# Reshaping a nanobody against a Brevibacterium toxin

An aspartate in a loop of the target, the toxin component of a Brevibacterium toxin-antitoxin system, draws contacts from both CDR1 and CDR3 of the starting nanobody. Beside it lie an aromatic patch and a helical surface rich in acidic residues. All structures and binding outcomes here come from a model, and none has been measured.

Target sequence: MDIEATLTEWEDGCDLVISAVAPVDRATVWSYVTDPDSASQWFAPWSRDDDVVTFDFDGEQLTGEIMGSEDERFFLLELPFGRVGLSVGEQTPDSTRLTVTHTFATCEEAAHTVPEIGPVWDTHLRALLTELGVKNVDIDEDSQARMYANLTVEDQ

Starting nanobody: QVQLQESGGGLVQAGGSLTLSCAVSGLTFIDYIMGWFRQAPGKEREFVAAIGATRSRTYYTDSVKGRFTISRDNAKNTVFLQMNSLKPEDTAVYYCAARLAFLRSSTGDPDAYYYWGQGTQVTVSS

Predicted complex (target, then binder):
Amino acid sequence: MDIEATLTEWEDGCDLVISAVAPVDRATVWSYVTDPDSASQWFAPWSRDDDVVTFDFDGEQLTGEIMGSEDERFFLLELPFGRVGLSVGEQTPDSTRLTVTHTFATCEEAAHTVPEIGPVWDTHLRALLTELGVKNVDIDEDSQARMYANLTVEDQ
Amino acid sequence: QVQLQESGGGLVQAGGSLTLSCAVSGLTFIDYIMGWFRQAPGKEREFVAAIGATRSRTYYTDSVKGRFTISRDNAKNTVFLQMNSLKPEDTAVYYCAARLAFLRSSTGDPDAYYYWGQGTQVTVSS
Repeated sequence: MDIEATLTEWEDGCDLVISAVAPVDRATVWSYVTDPDSASQWFAPWSRDDDVVTFDFDGEQLTGEIMGSEDERFFLLELPFGRVGLSVGEQTPDSTRLTVTHTFATCEEAAHTVPEIGPVWDTHLRALLTELGVKNVDIDEDSQARMYANLTVEDQ
Repeated sequence: QVQLQESGGGLVQAGGSLTLSCAVSGLTFIDYIMGWFRQAPGKEREFVAAIGATRSRTYYTDSVKGRFTISRDNAKNTVFLQMNSLKPEDTAVYYCAARLAFLRSSTGDPDAYYYWGQGTQVTVSS
């Protein structure tokens, strides 16, 4: 099982894109991503009131806005630390490509910040894969750090 | 309940060494940048050092570069500050602090650190 990561420049920003393929159908992956009990295990407790989402990071609450969503496909959040997307795509009927995106205002900001936060996203994605029953998802800390320290910005 | 508990402070002669430790509980340690700050009497709290969530990045204020080393053990939820070649000017209360790695503030900005320990006194005599 491999996690793939890229850093992609757009006209209005720069995206960190992290993806993996899980041998689990899309609806099941989506339920683990969005169910509050499951999300508390792999990421953080959350609650929703209309278009407002609140995450609880050990008592510090960060509030965001849902910018768009489609059940069993994706959601896009505007959070204080950036725009975050999560999507699920059918690879085969029994496997799903799970993609996390984190948008930065500029590629300079992304290059400075991704070595710090990329490993954090990577760890949470591996926790989700573990909850989905995927085996051998662990990575040693030094290898994880090198993975995100060596990303280069690619033009679209 | 989040707890940050510093230890290892004390009295030391100039030129000596101390290791500070900070035991952290009640939070998801990998989400946090960990920092050390210090405050001398009558002065504002100042940034000393910080270490990224996966220990891939370290940050130091200029006056301690080459003398202090920050490290962390993610398996034990512990942060360390090795202080060598200590000077009387290093005398202060040292605070351990935690901030979410996701935040976009400067690493040394104390306002970005949500959790703080109670501090440990370091005194460097001539």

Numbering runs sequentially along each chain, without an antibody scheme. Every replacement is in the nanobody, and each mutant is built on and compared with the running best.

## I30→L, T54→S and R104→K

This mutant is a better predicted binder and becomes the running best. In CDR1, L30 only grazes target T123, where isoleucine rested. In CDR2, S54 still lies against target P119. In CDR3, K104 keeps target F81 but gives up arginine's backbone hydrogen bond there and its salt bridge to target E109. These thinner contacts do not explain the gain.

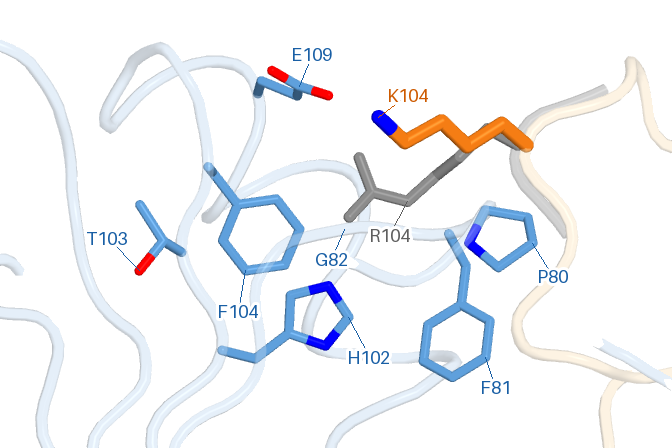
R104→K near target F81, F104 and E109, with the old side chain gray, the new one orange and target residues blue. Only one of the repeated predictions is pictured each time, with dashes for its possible hydrogen bonds; only those that persist from model to model count as bonds in the text.

## D31→P, S54→R and L100→F

By the model, this combination is much less likely to bind, and it cannot be placed reliably. In the running best, D31 of CDR1 hydrogen-bonds to target H124, and L100 of CDR3 nestles against target F57 and L62. Proline cannot make that side-chain bond, and either larger residue may crowd the interface.

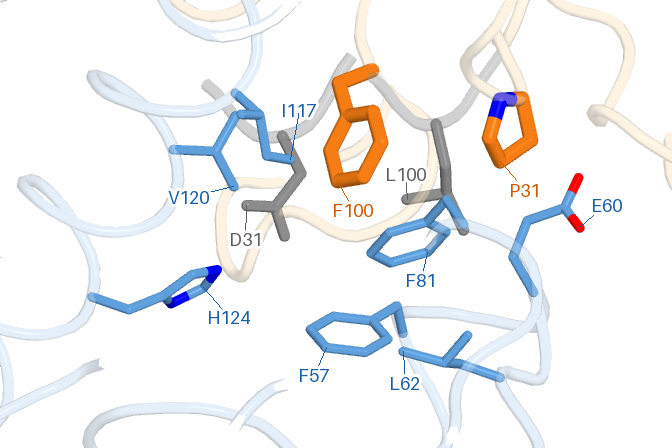
L100→F and D31→P with target F57, L62 and H124.

## D31→T, Y32→L and R57→K

The result is a far poorer predicted binder with no dependable docking position. Leucine lacks the hydroxyl through which CDR1's Y32 bonds to target D58 and the backbone of target F57. In CDR2, lysine may not reproduce R57's bond to the backbone of target H112.

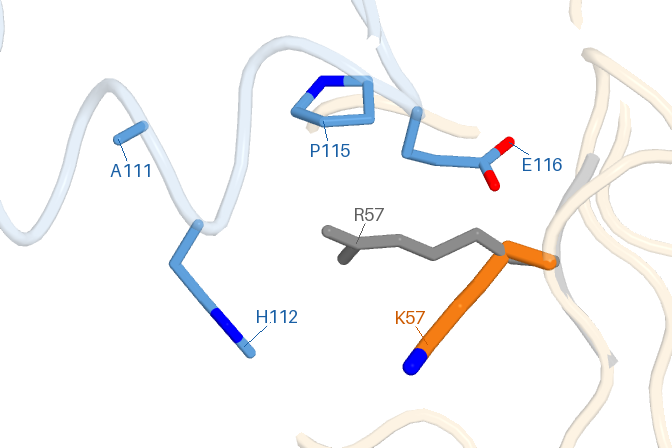
R57→K near target H112 and P115, with the mutant laid onto the earlier design's pose.

## S54→H

This single replacement gives a better predicted binder and is carried forward. Serine touched only target P119, whereas histidine also reaches target V120 and E141 and hydrogen-bonds to target T123. A ring with polar nitrogens plausibly suits this partly greasy, partly polar surface, even though neighboring R55 stops packing against target E141.

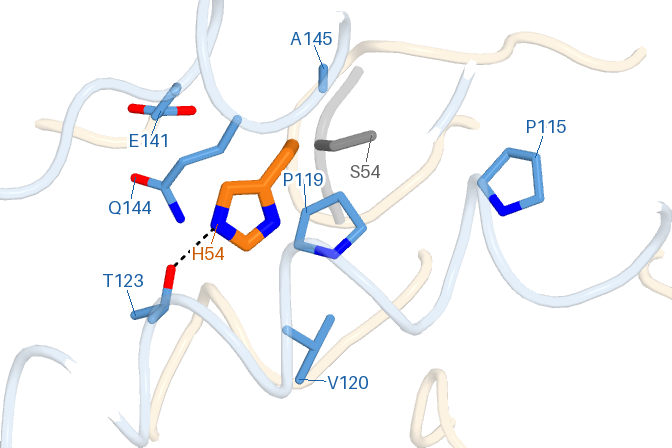
S54→H among target P119, V120, T123 and E141.

## R55→P, K104→S and Y115→P

The model makes this mutant far less likely to bind. CDR2 loses R55's salt bridges to target E141 and D142. CDR3 loses K104's contact with target F81 and Y115's hydrogen bond to the backbone of target D58. None of the new residues holds a lasting contact.

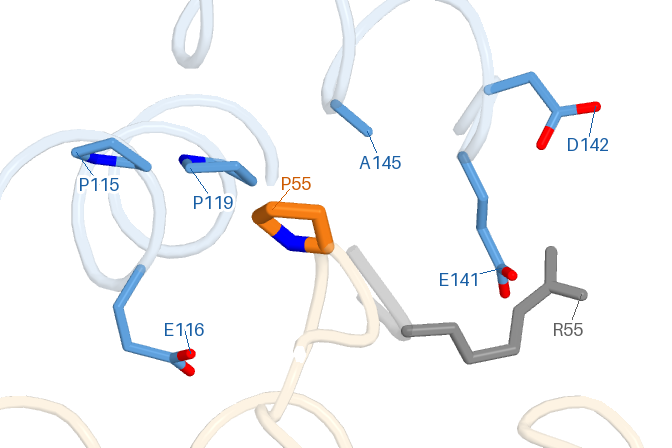
R55→P near target E141 and D142.

## L27→I, L30→R and S56→A

Together these make a poorer predicted binder. In CDR1, I27 still leans on target D58, while R30 gains packing against target I139 and a salt bridge to target E141. CDR2's position 56 remains peripheral. Meanwhile CDR3's F102 loses target F43, which may help offset the new charge pair.

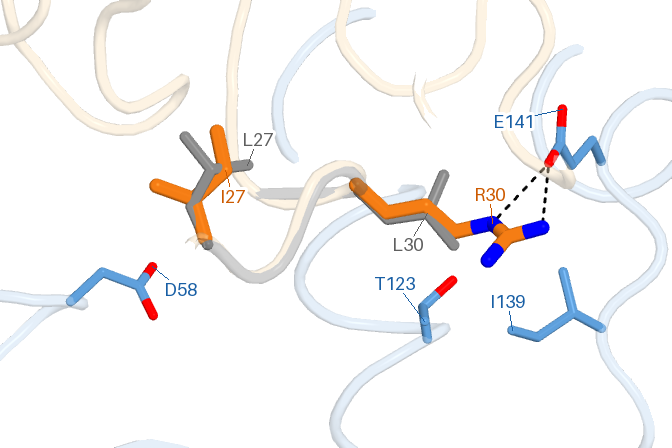
L30→R and L27→I with target D58, I139 and E141.

## R55→L, Y59→R and F102→Y

This mutant is much less likely to bind, by the model, which finds no convincing pose. F102 normally sits in a hydrophobic pocket of target F43, F81, I117, V120 and W121, where an added hydroxyl could be costly. Leucine also removes the charge behind R55's salt bridges, while CDR2's Y59 had only brushed target E116.

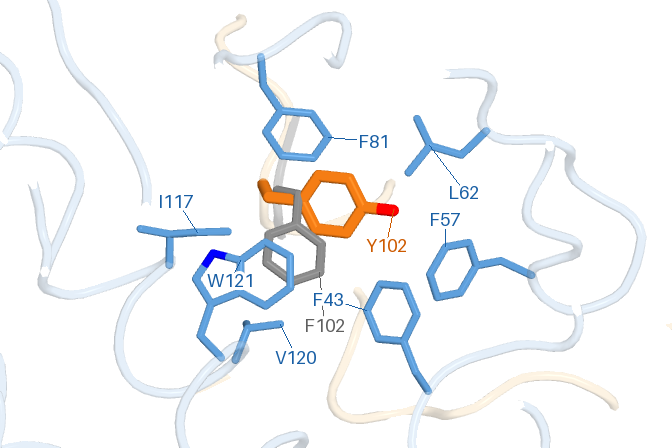
F102→Y among target F43, F81, I117, V120 and W121.

## L27→F, T28→S and Y114→I

A much poorer predicted binder emerges. F27 and S28 in CDR1 preserve the contacts with target D58, and I114 in CDR3 still meets target E60. L100 slips off target L62, but K104 gains a salt bridge to target E109, so the size of the drop is hard to explain.

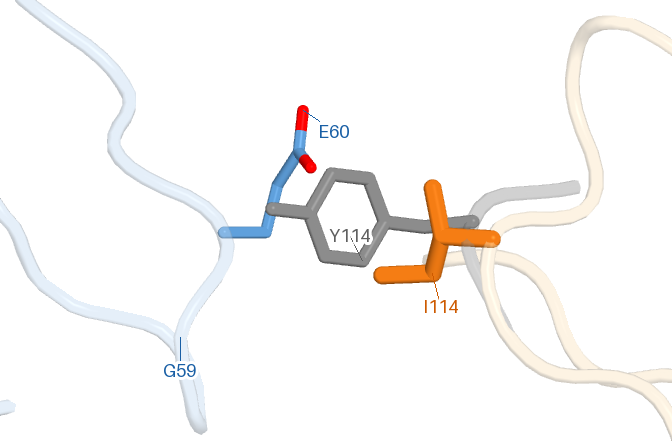
Y114→I beside target G59 and E60.

## A53→Y, H54→E and S56→Y

These CDR2 replacements yield a far poorer predicted binder. Y53 extends over target P119 and V120 and bonds to target T123, and Y56 bonds to target D142. However, E54 loses histidine's hydrogen bond and adds negative charge to an acidic neighborhood, while F102 loses target F43 and I117. Either could outweigh the additions.

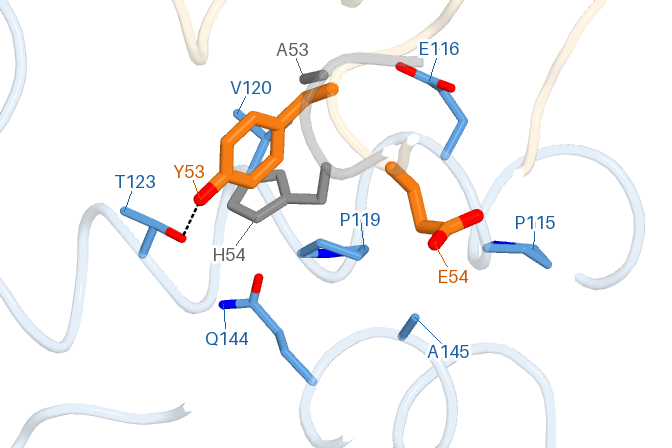
H54→E and A53→Y near target P119, V120, T123 and A145.

## A53→Y, Y114→Q and Y115→G

By the model, this mutant is less likely to bind. Y53 now reaches target P119, E141 and Q144, but alanine's backbone bond to target E116 is gone, and H54 shifts toward target D142. Q114 retains target E60, while glycine forfeits Y115's bond to target D58.

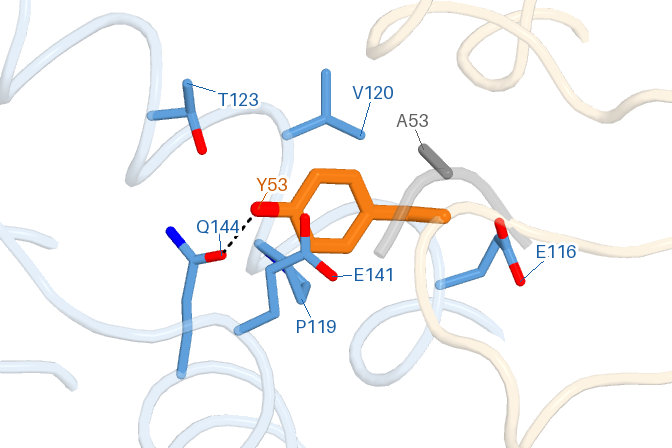
A53→Y with target E116, P119, E141 and Q144.

## H54→S, Y59→V and Y115→N

This too is a poorer predicted binder. Serine shrinks position 54's reach back to target P119, undoing an improvement tested on its own. V59 makes no stable contact, and N115 fails to replace tyrosine's bond to target D58.

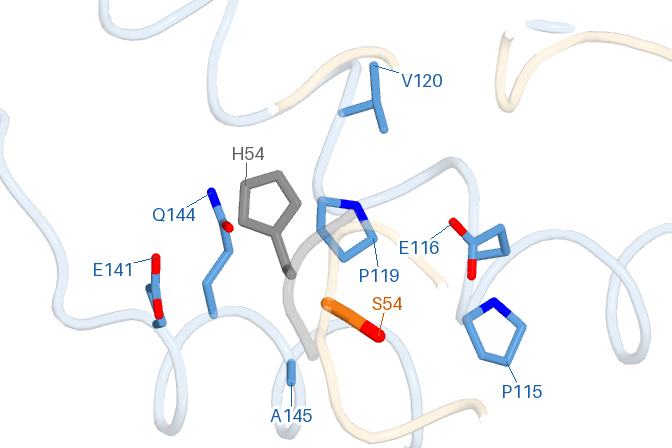
H54→S near target P119, V120 and E141.

## L27→A, Y32→F and Y59→R

The mutant is far less likely to bind, by the model, and its placement is uncertain. Alanine shortens the side chain resting on target D58, and phenylalanine keeps Y32's ring without its hydrogen-bonding hydroxyl. Both could loosen CDR1's hold, although R59 may also contribute.

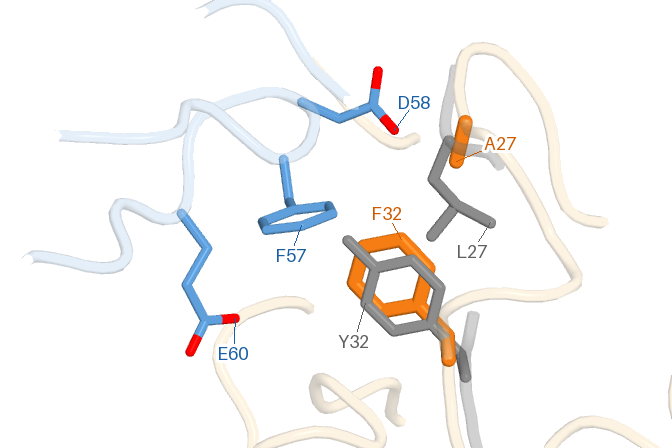
Y32→F and L27→A beside target F57, D58 and E60.

## H54→Q, L100→S and K104→M

This set produces a much poorer predicted binder. Q54 retains only target P119, and small, polar S100 lets go of target F57 and L62. M104 keeps target F81 and adds target F104 and T113, apparently too little to compensate.

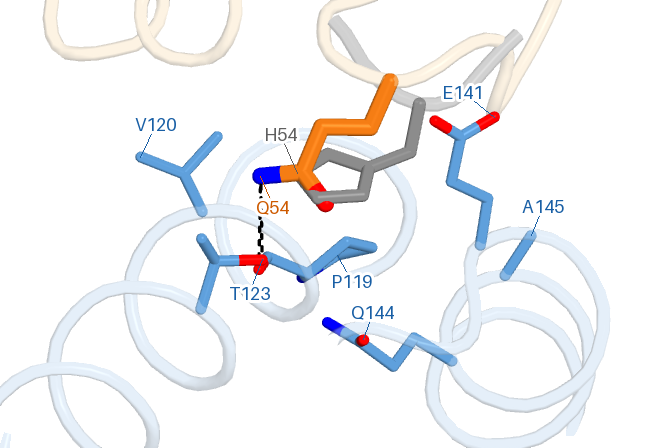
H54→Q near target P119, V120, T123 and E141.

## Y32→L, R57→N and Y114→P

The model rates this mutant much less likely to bind. L32 disengages from target F57 and D58, and T28 loses its backbone bond to that aspartate, suggesting a weakened CDR1 anchor. N57 trades its bond to target H112 for bonds to target E116 and the backbone of target P115. Proline at 114 still touches target E60.

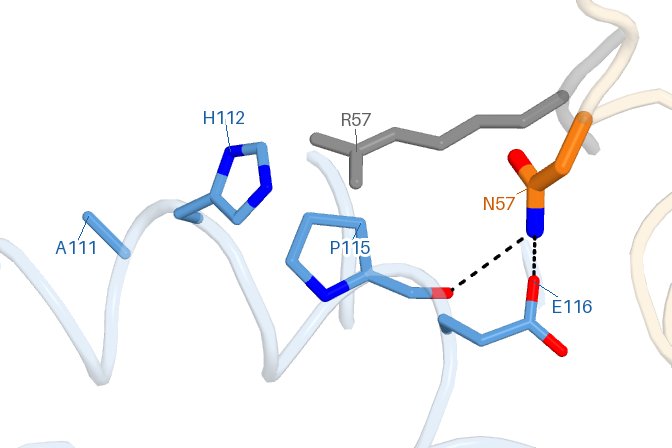
R57→N with target H112, P115 and E116.

## D31→N, Y32→R and A53→W

This combination is a better predicted binder and takes over as the running best. N31 keeps the bond to target H124 while removing a negative charge close to target D58. R32 preserves the bond to target F57's backbone and forms salt bridges with target D58 and E60.

W53 keeps the backbone bond to target E116, spreads across target P119, V120, I139, E141 and Q144, and bonds to target T123. It assumes much of the role of H54, which now bonds to target D142. Better charge matching and broader packing are both plausible causes, and this mutant cannot separate them.

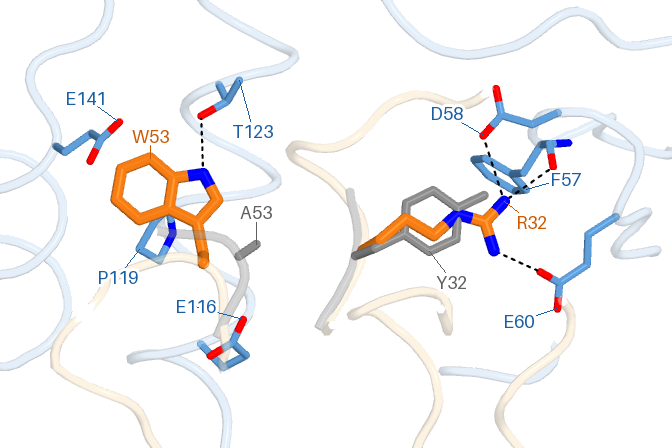
A53→W and Y32→R with target F57, D58, E60, P119, T123 and E141.

## T28→N, R55→G and Y114→R

Here the outcome is a far poorer predicted binder. N28 keeps the backbone bond to target D58 but loses threonine's side-chain bond. Glycine abolishes R55's salt bridge to target D142, and R57 loses its own to target E116. R114 touches target E60 without forming a salt bridge, so its charge seems to buy little.

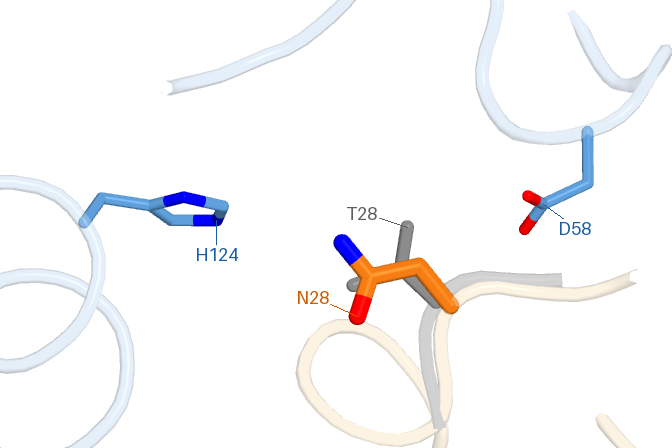
T28→N near target D58 and H124.

## What this target wants

The best design overall carries I30→L, D31→N, Y32→R, A53→W, T54→H and R104→K. It is a far better predicted binder than the start, and its interface is modelled with confidence.

Final nanobody: QVQLQESGGGLVQAGGSLTLSCAVSGLTFLNRIMGWFRQAPGKEREFVAAIGWHRSRTYYTDSVKGRFTISRDNAKNTVFLQMNSLKPEDTAVYYCAARLAFLKSSTGDPDAYYYWGQGTQVTVSS

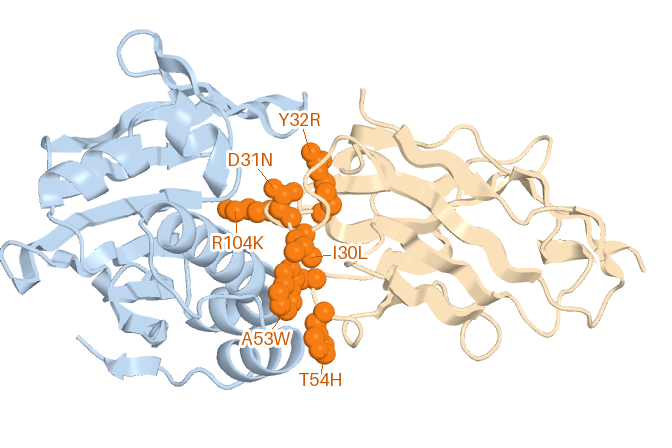
The whole final complex, with the target pale blue, the nanobody pale orange and side chains that differ from the start as orange spheres.

Around target D58 and E60, the predictions favor hydrogen-bond donors and positive charge: T28, neutral N31, R32 and Y115 on the nanobody, with L27 and Y114 packing alongside. Over target P119, V120 and T123, they favor a broad ring that can also hydrogen-bond, supplied by W53 with H54 next to it. Bulk alone is no guarantee, since both Y53 mutants fare worse. R55 and R57 complement target D142 and E116, while the aromatic patch suits hydrophobic L100 and F102, with K104 resting on target F81.

The predictions argue against a nonpolar residue at nanobody position 32, an acid at 54, added polarity at 100 or 102, and giving up R55 or Y115. These cautions are inferences from combined replacements, as only S54→H is tested alone. They also discourage chasing one new contact when it costs established ones.